Scientist: The target is a Zn-ribbon-containing, possibly RNA-binding protein from Lunatimonas lonarensis.

Target sequence: MQWQQKDSSRKRDTAPLKDVFDELLEAYRIKDRYNERKVVAEWESLMGKTVASRTSSISVKNRILYIRLSSGAIKKELMMHKSKVMDLIAEKYGDQVIKDIVFL

Starting nanobody, numbered sequentially: QVQLVESGGGLVQPGGSLRLSCAASGFTFSDAEMNWYRQVPGQGLEWVTSILTLDITFYADSVKGRFTVSRDNPKSTVSLQMNSLKPEDTGVYYCMANRLEDPGIEHWGQGTQVTVSS

Computed backbone of the complex, before any changes:
């Protein structure tokens, strides 16, 4: 019988549960960092022309979005509605991408 | 085909009020930033106000506190309530849309005349 296997020592070649969990965590971190860069790259399609055309610089460091606006009036209004901007970013990119916005 | 049609302009005395309306069709209205511009005779276009898809509003300093922009997404309309009108508010008022999917493209209405005269 070709199918007779006496080999009770047949190993299951599975990664330890910790190693699989660690790989999943790293994949999520890479995805979050990729989406972090998309917030910057897609700023105009996210916030529209009025905000984007008056954004003189935009960057992310340590999950904080730094926005410099060339209009004090627009800056003040966005600061008053920071939670709406945060919700929009979380809805499109995930809630682990940006943890805060700083208006410069 | 994108269309914007302004209405509600007219003649009003200083201190009076007008409400402008802009009816939009041919695009997903809720995905567009809506803007009001005005043209004073002999001058270029002046930005008046914008309302984002988030309902966040911005105003030129010359109209802040007197004008209120609003949108009604189910009706595909944006409105401009103009209070405490002054002769310097006289001009042709234009509605303009920027769709988020193509924000470099400006869609303009034909304009409505507002005249503030004593």
């Amino acid at each position: 019988m070709q199918w007779q296997q006496k080999d009770s020592s047949r190993k299951r070649d599975t990664a330890p549960l910790k190693d699989v969990f660690d790989e999943l965590l790293e994949a999520y971190r890479i995805k979050d960092r990729y989406n972090e860069r998309k917030v910057v790259a897609e700023w105009e399609s996210l916030m529209g022309k009025t905000v984007a055309s008056r954004t003189s610089s935009i960057s992310v460091k340590n999950r904080i979005l730094y926005i410099r606006l060339s209009s004090g009036a627009i800056k003040k209004e966005l600061m008053m509605h920071k939670s709406k901007v945060m919700d929009l970013i979380a809805e499109k990119y995930g809630d682990q991408v940006i943890k805060d916005i700083v208006f410069l | 085909q994108v269309q914007l049609v302004e209405s509600g302009g007219g003649l009003v005395q200083p201190g009076g009020s007008l409400r402008l309306s802009c009816a939009a069709s041919g695009f997903t209205f809720s995905d567009a930033e809506m803007n009001w511009y005005r043209q004073v005779p002999g001058q270029g276009l002046e930005w008046v106000t914008s309302i984002l898809t988030l309902d966040i509003t911005f105003y030129a300093d010359s109209v802040k506190g007197r004008f209120t922009v609003s949108r009604d997404n189910p009706k595909s309309t944006v409105s401009l309530q103009m209070n405490s009108l002054k002769p310097e508010d006289t001009g042709v008022y234009y509605c303009m849309a920027n769709r988020l999917e193509d924000p470099g493209i400006e869609h303009w209405g034909q304009g409505t005349q507002v005249t503030v005269s004593s």

Colleague: All structures and binding effects here are predicted, and none should be taken as an experimental result.

Scientist: What happens with the nanobody's phenylalanine 58 to tyrosine and proline 103 to lysine?

Colleague: The modelled interaction gets much weaker. In the reference, our best design so far, Phe58 in CDR2 rests against target Thr50, Val51, Ile74, Glu77 and Leu78, while Pro103 in CDR3 meets target Glu44. The mutant has no reliable placement, and either edit could be responsible.

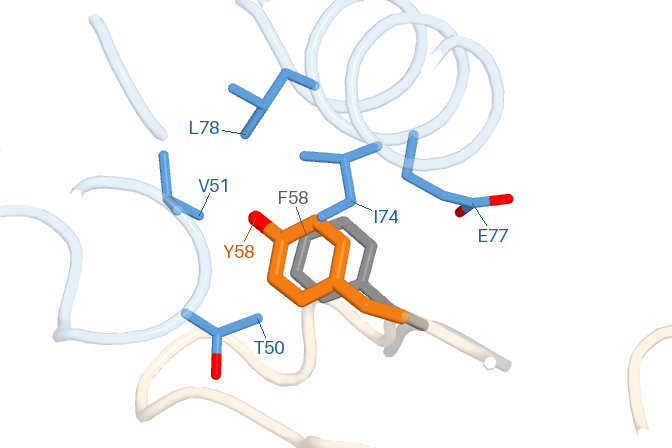
Phenylalanine 58 to tyrosine beside target Val51, Ile74 and Leu78, with the old side chain gray, the new orange and target residues blue. These views use one predicted model apiece and draw its polar contacts as dashes; the description keeps to bonds found in a majority of the models.

Scientist: And phenylalanine 58 to tryptophan with proline 103 to tryptophan?

Colleague: The calculation strongly disfavors them, and no dependable pose emerges. Both add bulk at existing contacts, so crowding is plausible at either site.

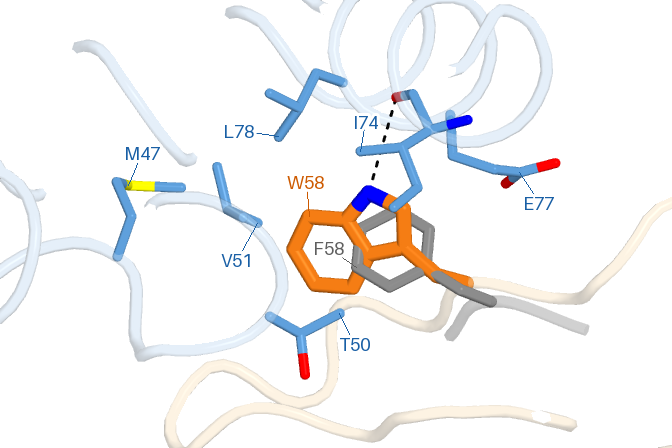
Phenylalanine 58 to tryptophan, with target Val51, Ile74 and Leu78.

Scientist: What about leucine 54 to isoleucine and isoleucine 56 to glycine, in CDR2?

Colleague: Predicted affinity hardly moves. Leu54 lies against target Lys84 and Leu88; Ile54 adds Met47 and His81, and its backbone hydrogen bond switches from Lys84 to His81. Gly56 gives up most of Ile56's contact with His81. Binder Asp55 gains a salt bridge to target Lys84, while Glu33 and Ser50 lose hydrogen bonds, so the changes may cancel.

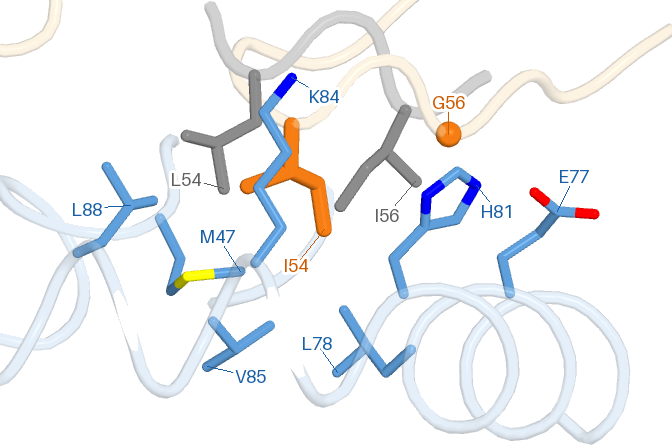
Leucine 54 to isoleucine and isoleucine 56 to glycine, near target His81, Lys84 and Leu88.

Scientist: Isoleucine 56 to valine?

Colleague: That is expected to reduce affinity, and the pose becomes uncertain. Valine offers target His81 less surface, but the glycine mutant holds up, so size alone doesn't explain it.

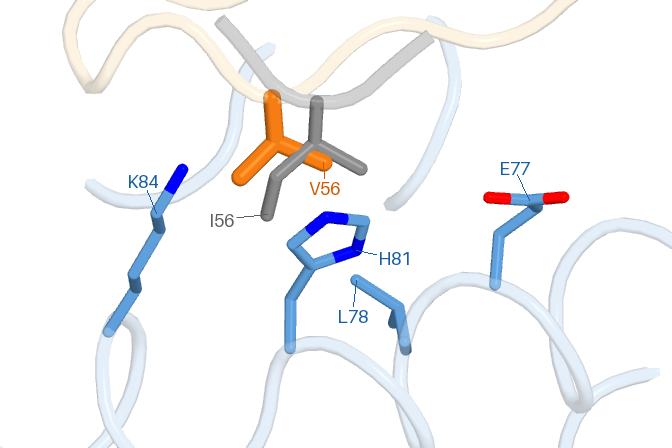
Isoleucine 56 to valine, near target His81 and Lys84.

Scientist: How do isoleucine 56 to tyrosine and proline 103 to arginine fare?

Colleague: They are heavily disfavored by the calculation. Arginine could in principle pair with target Glu44, but there is no trustworthy pose to show that, or to tell which edit does the harm.

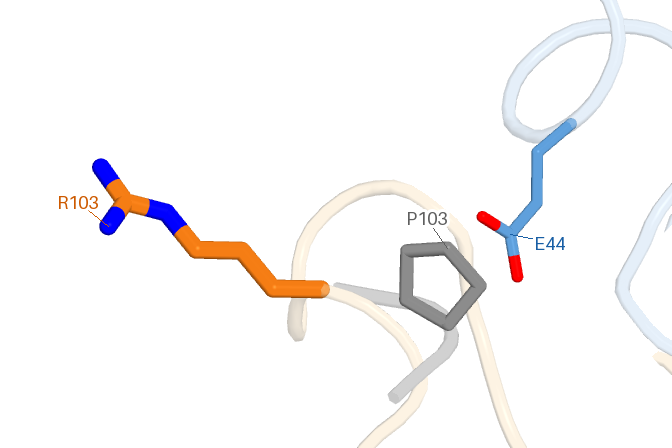
Proline 103 to arginine, laid onto the reference pose beside target Glu44.

Scientist: And proline 103 to aspartate, alone?

Colleague: The modelled interaction weakens, with no settled pose. Aspartate might repel target Glu44, but every mutant lacking this proline fares poorly, so its ring may help shape CDR3.

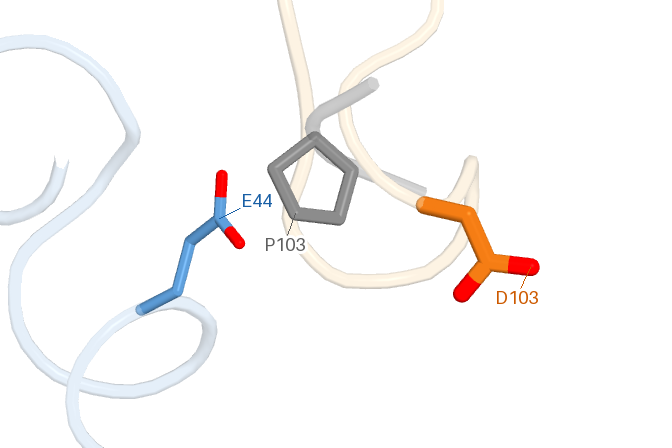
Proline 103 to aspartate, superimposed on the reference pose near target Glu44.

Scientist: Leucine 54 to tyrosine?

Colleague: The calculation is essentially indifferent. Tyr54 keeps the contact with target Leu88 and trades Lys84 for Met47, touching it and hydrogen bonding to its backbone. It looks like an even exchange.

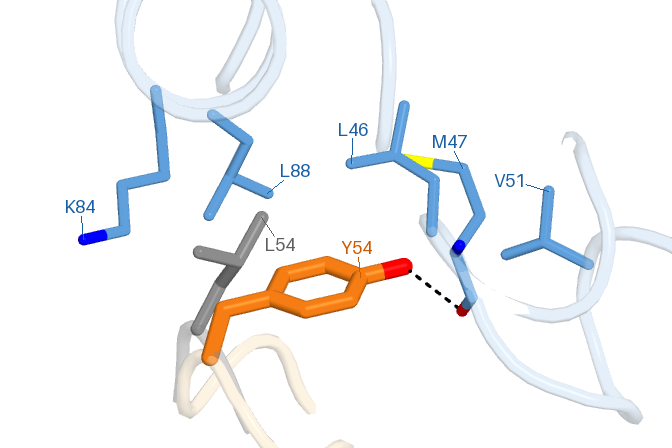
Leucine 54 to tyrosine, with target Met47, Lys84 and Leu88.

Scientist: What does serine 50 to tyrosine do?

Colleague: A large loss of affinity is expected. The small CDR2 residue Ser50 hydrogen bonds to target Thr50, and the mutant cannot be placed reliably. A ring probably doesn't fit where that short hydroxyl side chain does.

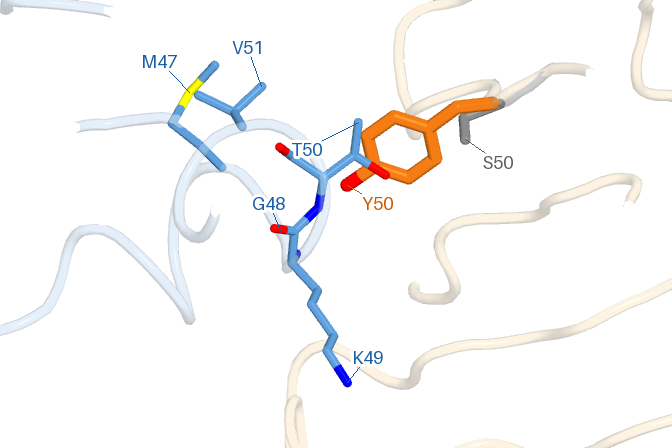
Serine 50 to tyrosine, laid onto the reference pose around target Thr50.

Scientist: Isoleucine 56 to phenylalanine?

Colleague: The modelled interaction gets far weaker, leaving no credible pose. Together with the tyrosine mutant, this suggests that the space beside target His81 doesn't suit an aromatic ring.

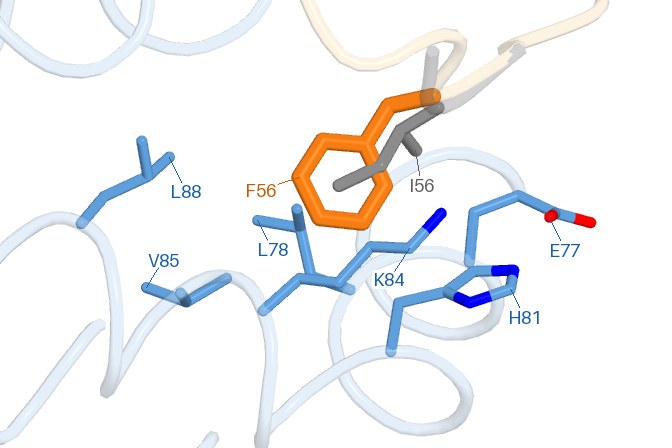
Isoleucine 56 to phenylalanine, near target Leu78, His81 and Lys84.

Scientist: In CDR3, what about aspartate 102 to arginine with glutamate 106 to aspartate?

Colleague: The calculation strongly favors this mutant, which becomes the reference. Glu106 only grazes target Lys49, whereas Asp106 sits against it and forms a salt bridge, perhaps because the shorter chain positions the charge better. Framework Trp47 also gains contact with target Thr50 and Arg54. Neither residue at 102 touches the target steadily, but its charge reversal could still contribute.

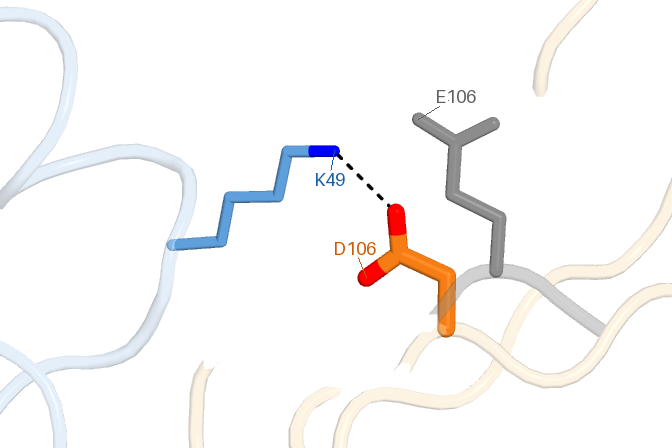
Glutamate 106 to aspartate, beside target Lys49.

Scientist: From there, serine 50 to asparagine and aspartate 106 to glutamate?

Colleague: These are expected to reduce affinity sharply. Asn50 still hydrogen bonds to target Thr50 and Glu106 still pairs with target Lys49, but both lose their close packing. The pose shifts, and in CDR1, Glu33 loses its hydrogen bond to the Lys49 backbone and Asn35 its bond to Thr50. Either longer side chain might push the partners out of register.

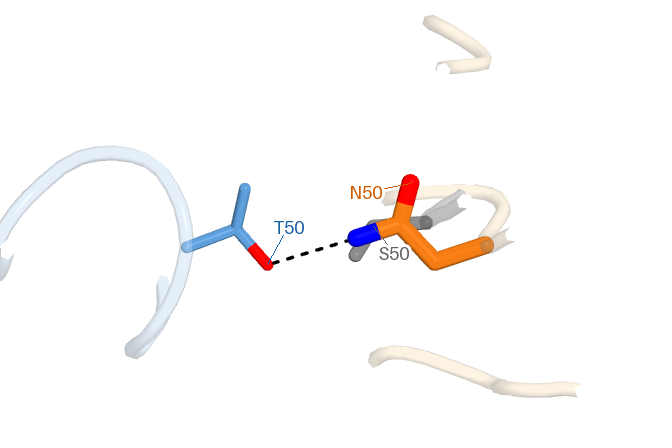
Serine 50 to asparagine, beside target Thr50.

Scientist: Leucine 52 to threonine with leucine 100 to isoleucine?

Colleague: The modelled interaction stays about the same. In CDR3, Ile100 rests on target Ser45 as Leu100 does. In CDR2, Thr52 loses most of Leu52's contact with target Met47, which seems dispensable.

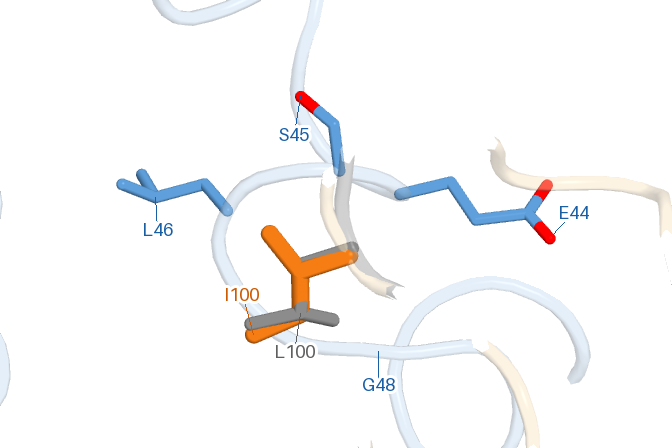
Leucine 100 to isoleucine, near target Glu44 and Ser45.

Scientist: And leucine 54 to isoleucine by itself?

Colleague: It is expected to enhance affinity, and it joins Arg102 and Asp106 in the reference. Ile54 keeps the nonpolar contacts with target Lys84 and Leu88, though the backbone hydrogen bond to Lys84 goes, as does binder Leu52's packing against Met47. The contacts don't explain the gain.

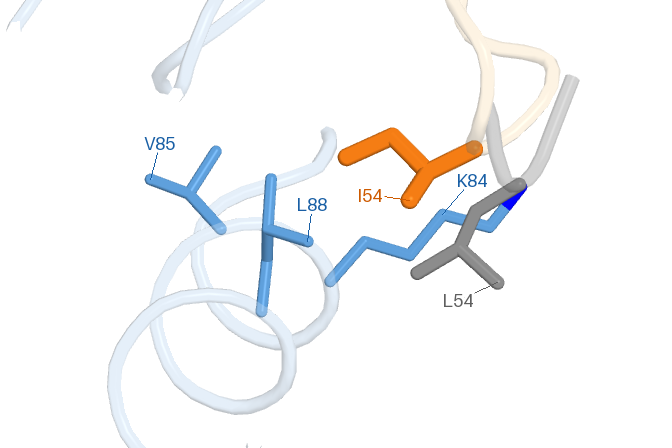
Leucine 54 to isoleucine, with target Lys84, Val85 and Leu88.

Scientist: What about phenylalanine 58 to tyrosine with leucine 100 to isoleucine?

Colleague: The modelled interaction gets much weaker, and the pose is unresolved. Ile100 is tolerated in an earlier mutant, so suspicion falls on Tyr58. Its hydroxyl may be hard to accommodate among target Val51, Ile74 and Leu78.

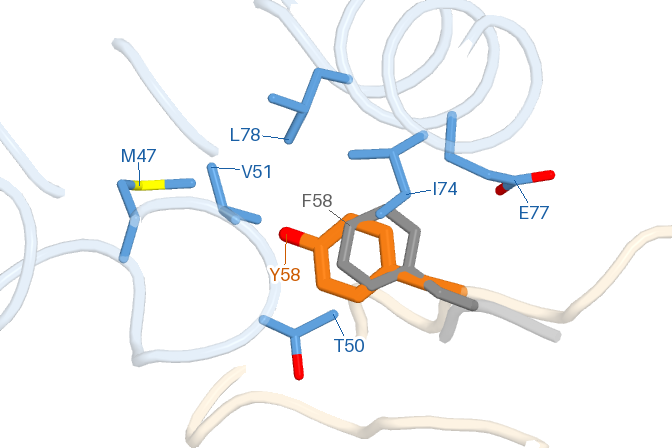
Phenylalanine 58 to tyrosine, with target Val51, Ile74, Glu77 and Leu78.

Scientist: Leucine 52 to asparagine and arginine 102 to glutamate?

Colleague: The calculation disfavors the pair. Leu52 only brushes target Met47 and Val51, Asn52 brushes Met47, and residue 102 still has no lasting contact. A longer-range preference for positive charge at 102 would fit, but the edits aren't separated.

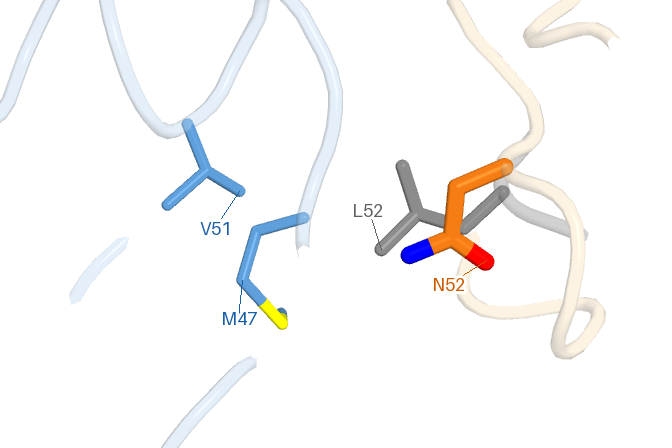
Leucine 52 to asparagine, near target Met47 and Val51.

Scientist: Phenylalanine 58 to leucine?

Colleague: Predicted affinity is practically unchanged, so the reference keeps Phe58. Leu58 holds target Ile74 and Glu77, adds Thr50 and releases Val51 and Leu78, with binder Ile56 taking over Leu78. The site seems to need a nonpolar group more than a ring.

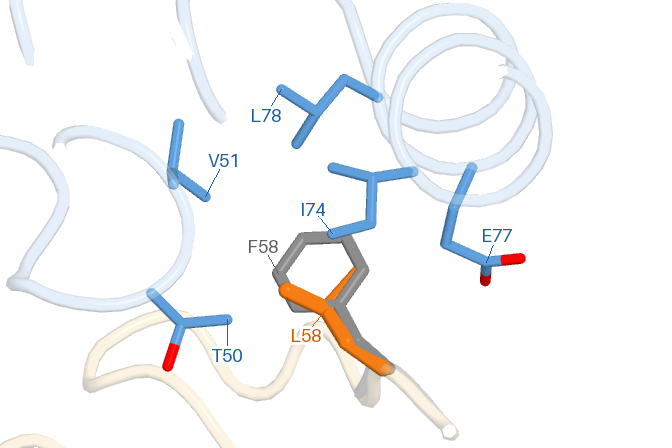
Phenylalanine 58 to leucine, with target Thr50, Ile74, Glu77 and Leu78.

Scientist: Which design comes out best, and what does this target want?

Colleague: The best carries leucine 54 to isoleucine, aspartate 102 to arginine and glutamate 106 to aspartate. It has a confident pose and is predicted to bind far more strongly than the start.

Its sequence: QVQLVESGGGLVQPGGSLRLSCAASGFTFSDAEMNWYRQVPGQGLEWVTSILTIDITFYADSVKGRFTVSRDNPKSTVSLQMNSLKPEDTGVYYCMANRLERPGIDHWGQGTQVTVSS

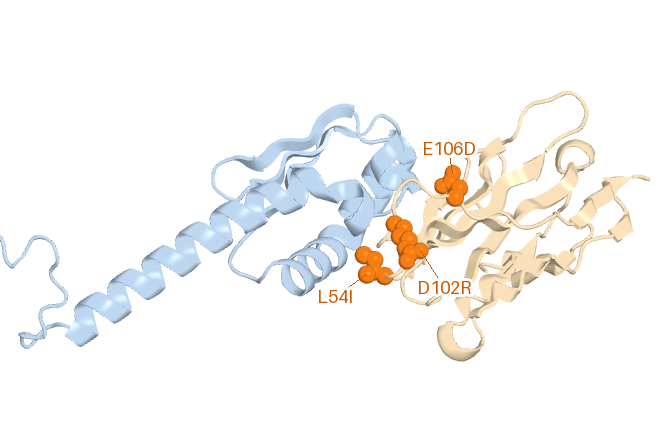
The final complex, with the target pale blue, the binder pale orange and the changed side chains as orange spheres.

Colleague: The predictions favor a compact polar network around target Thr50, made by binder Glu33, Asn35 and Ser50, with Trp47 packed alongside. They favor Asp106 pairing with target Lys49, accompanied by Arg102, and Pro103 against target Glu44 and Ser45. In CDR2 they favor nonpolar side chains: isoleucine at 54 against target Lys84 and Leu88, isoleucine at 56 against His81, and phenylalanine or leucine at 58 by Ile74 and Glu77. They argue against enlarging Ser50, replacing Pro103, or putting valine or an aromatic ring at 56, and, less directly, against tyrosine or tryptophan at 58.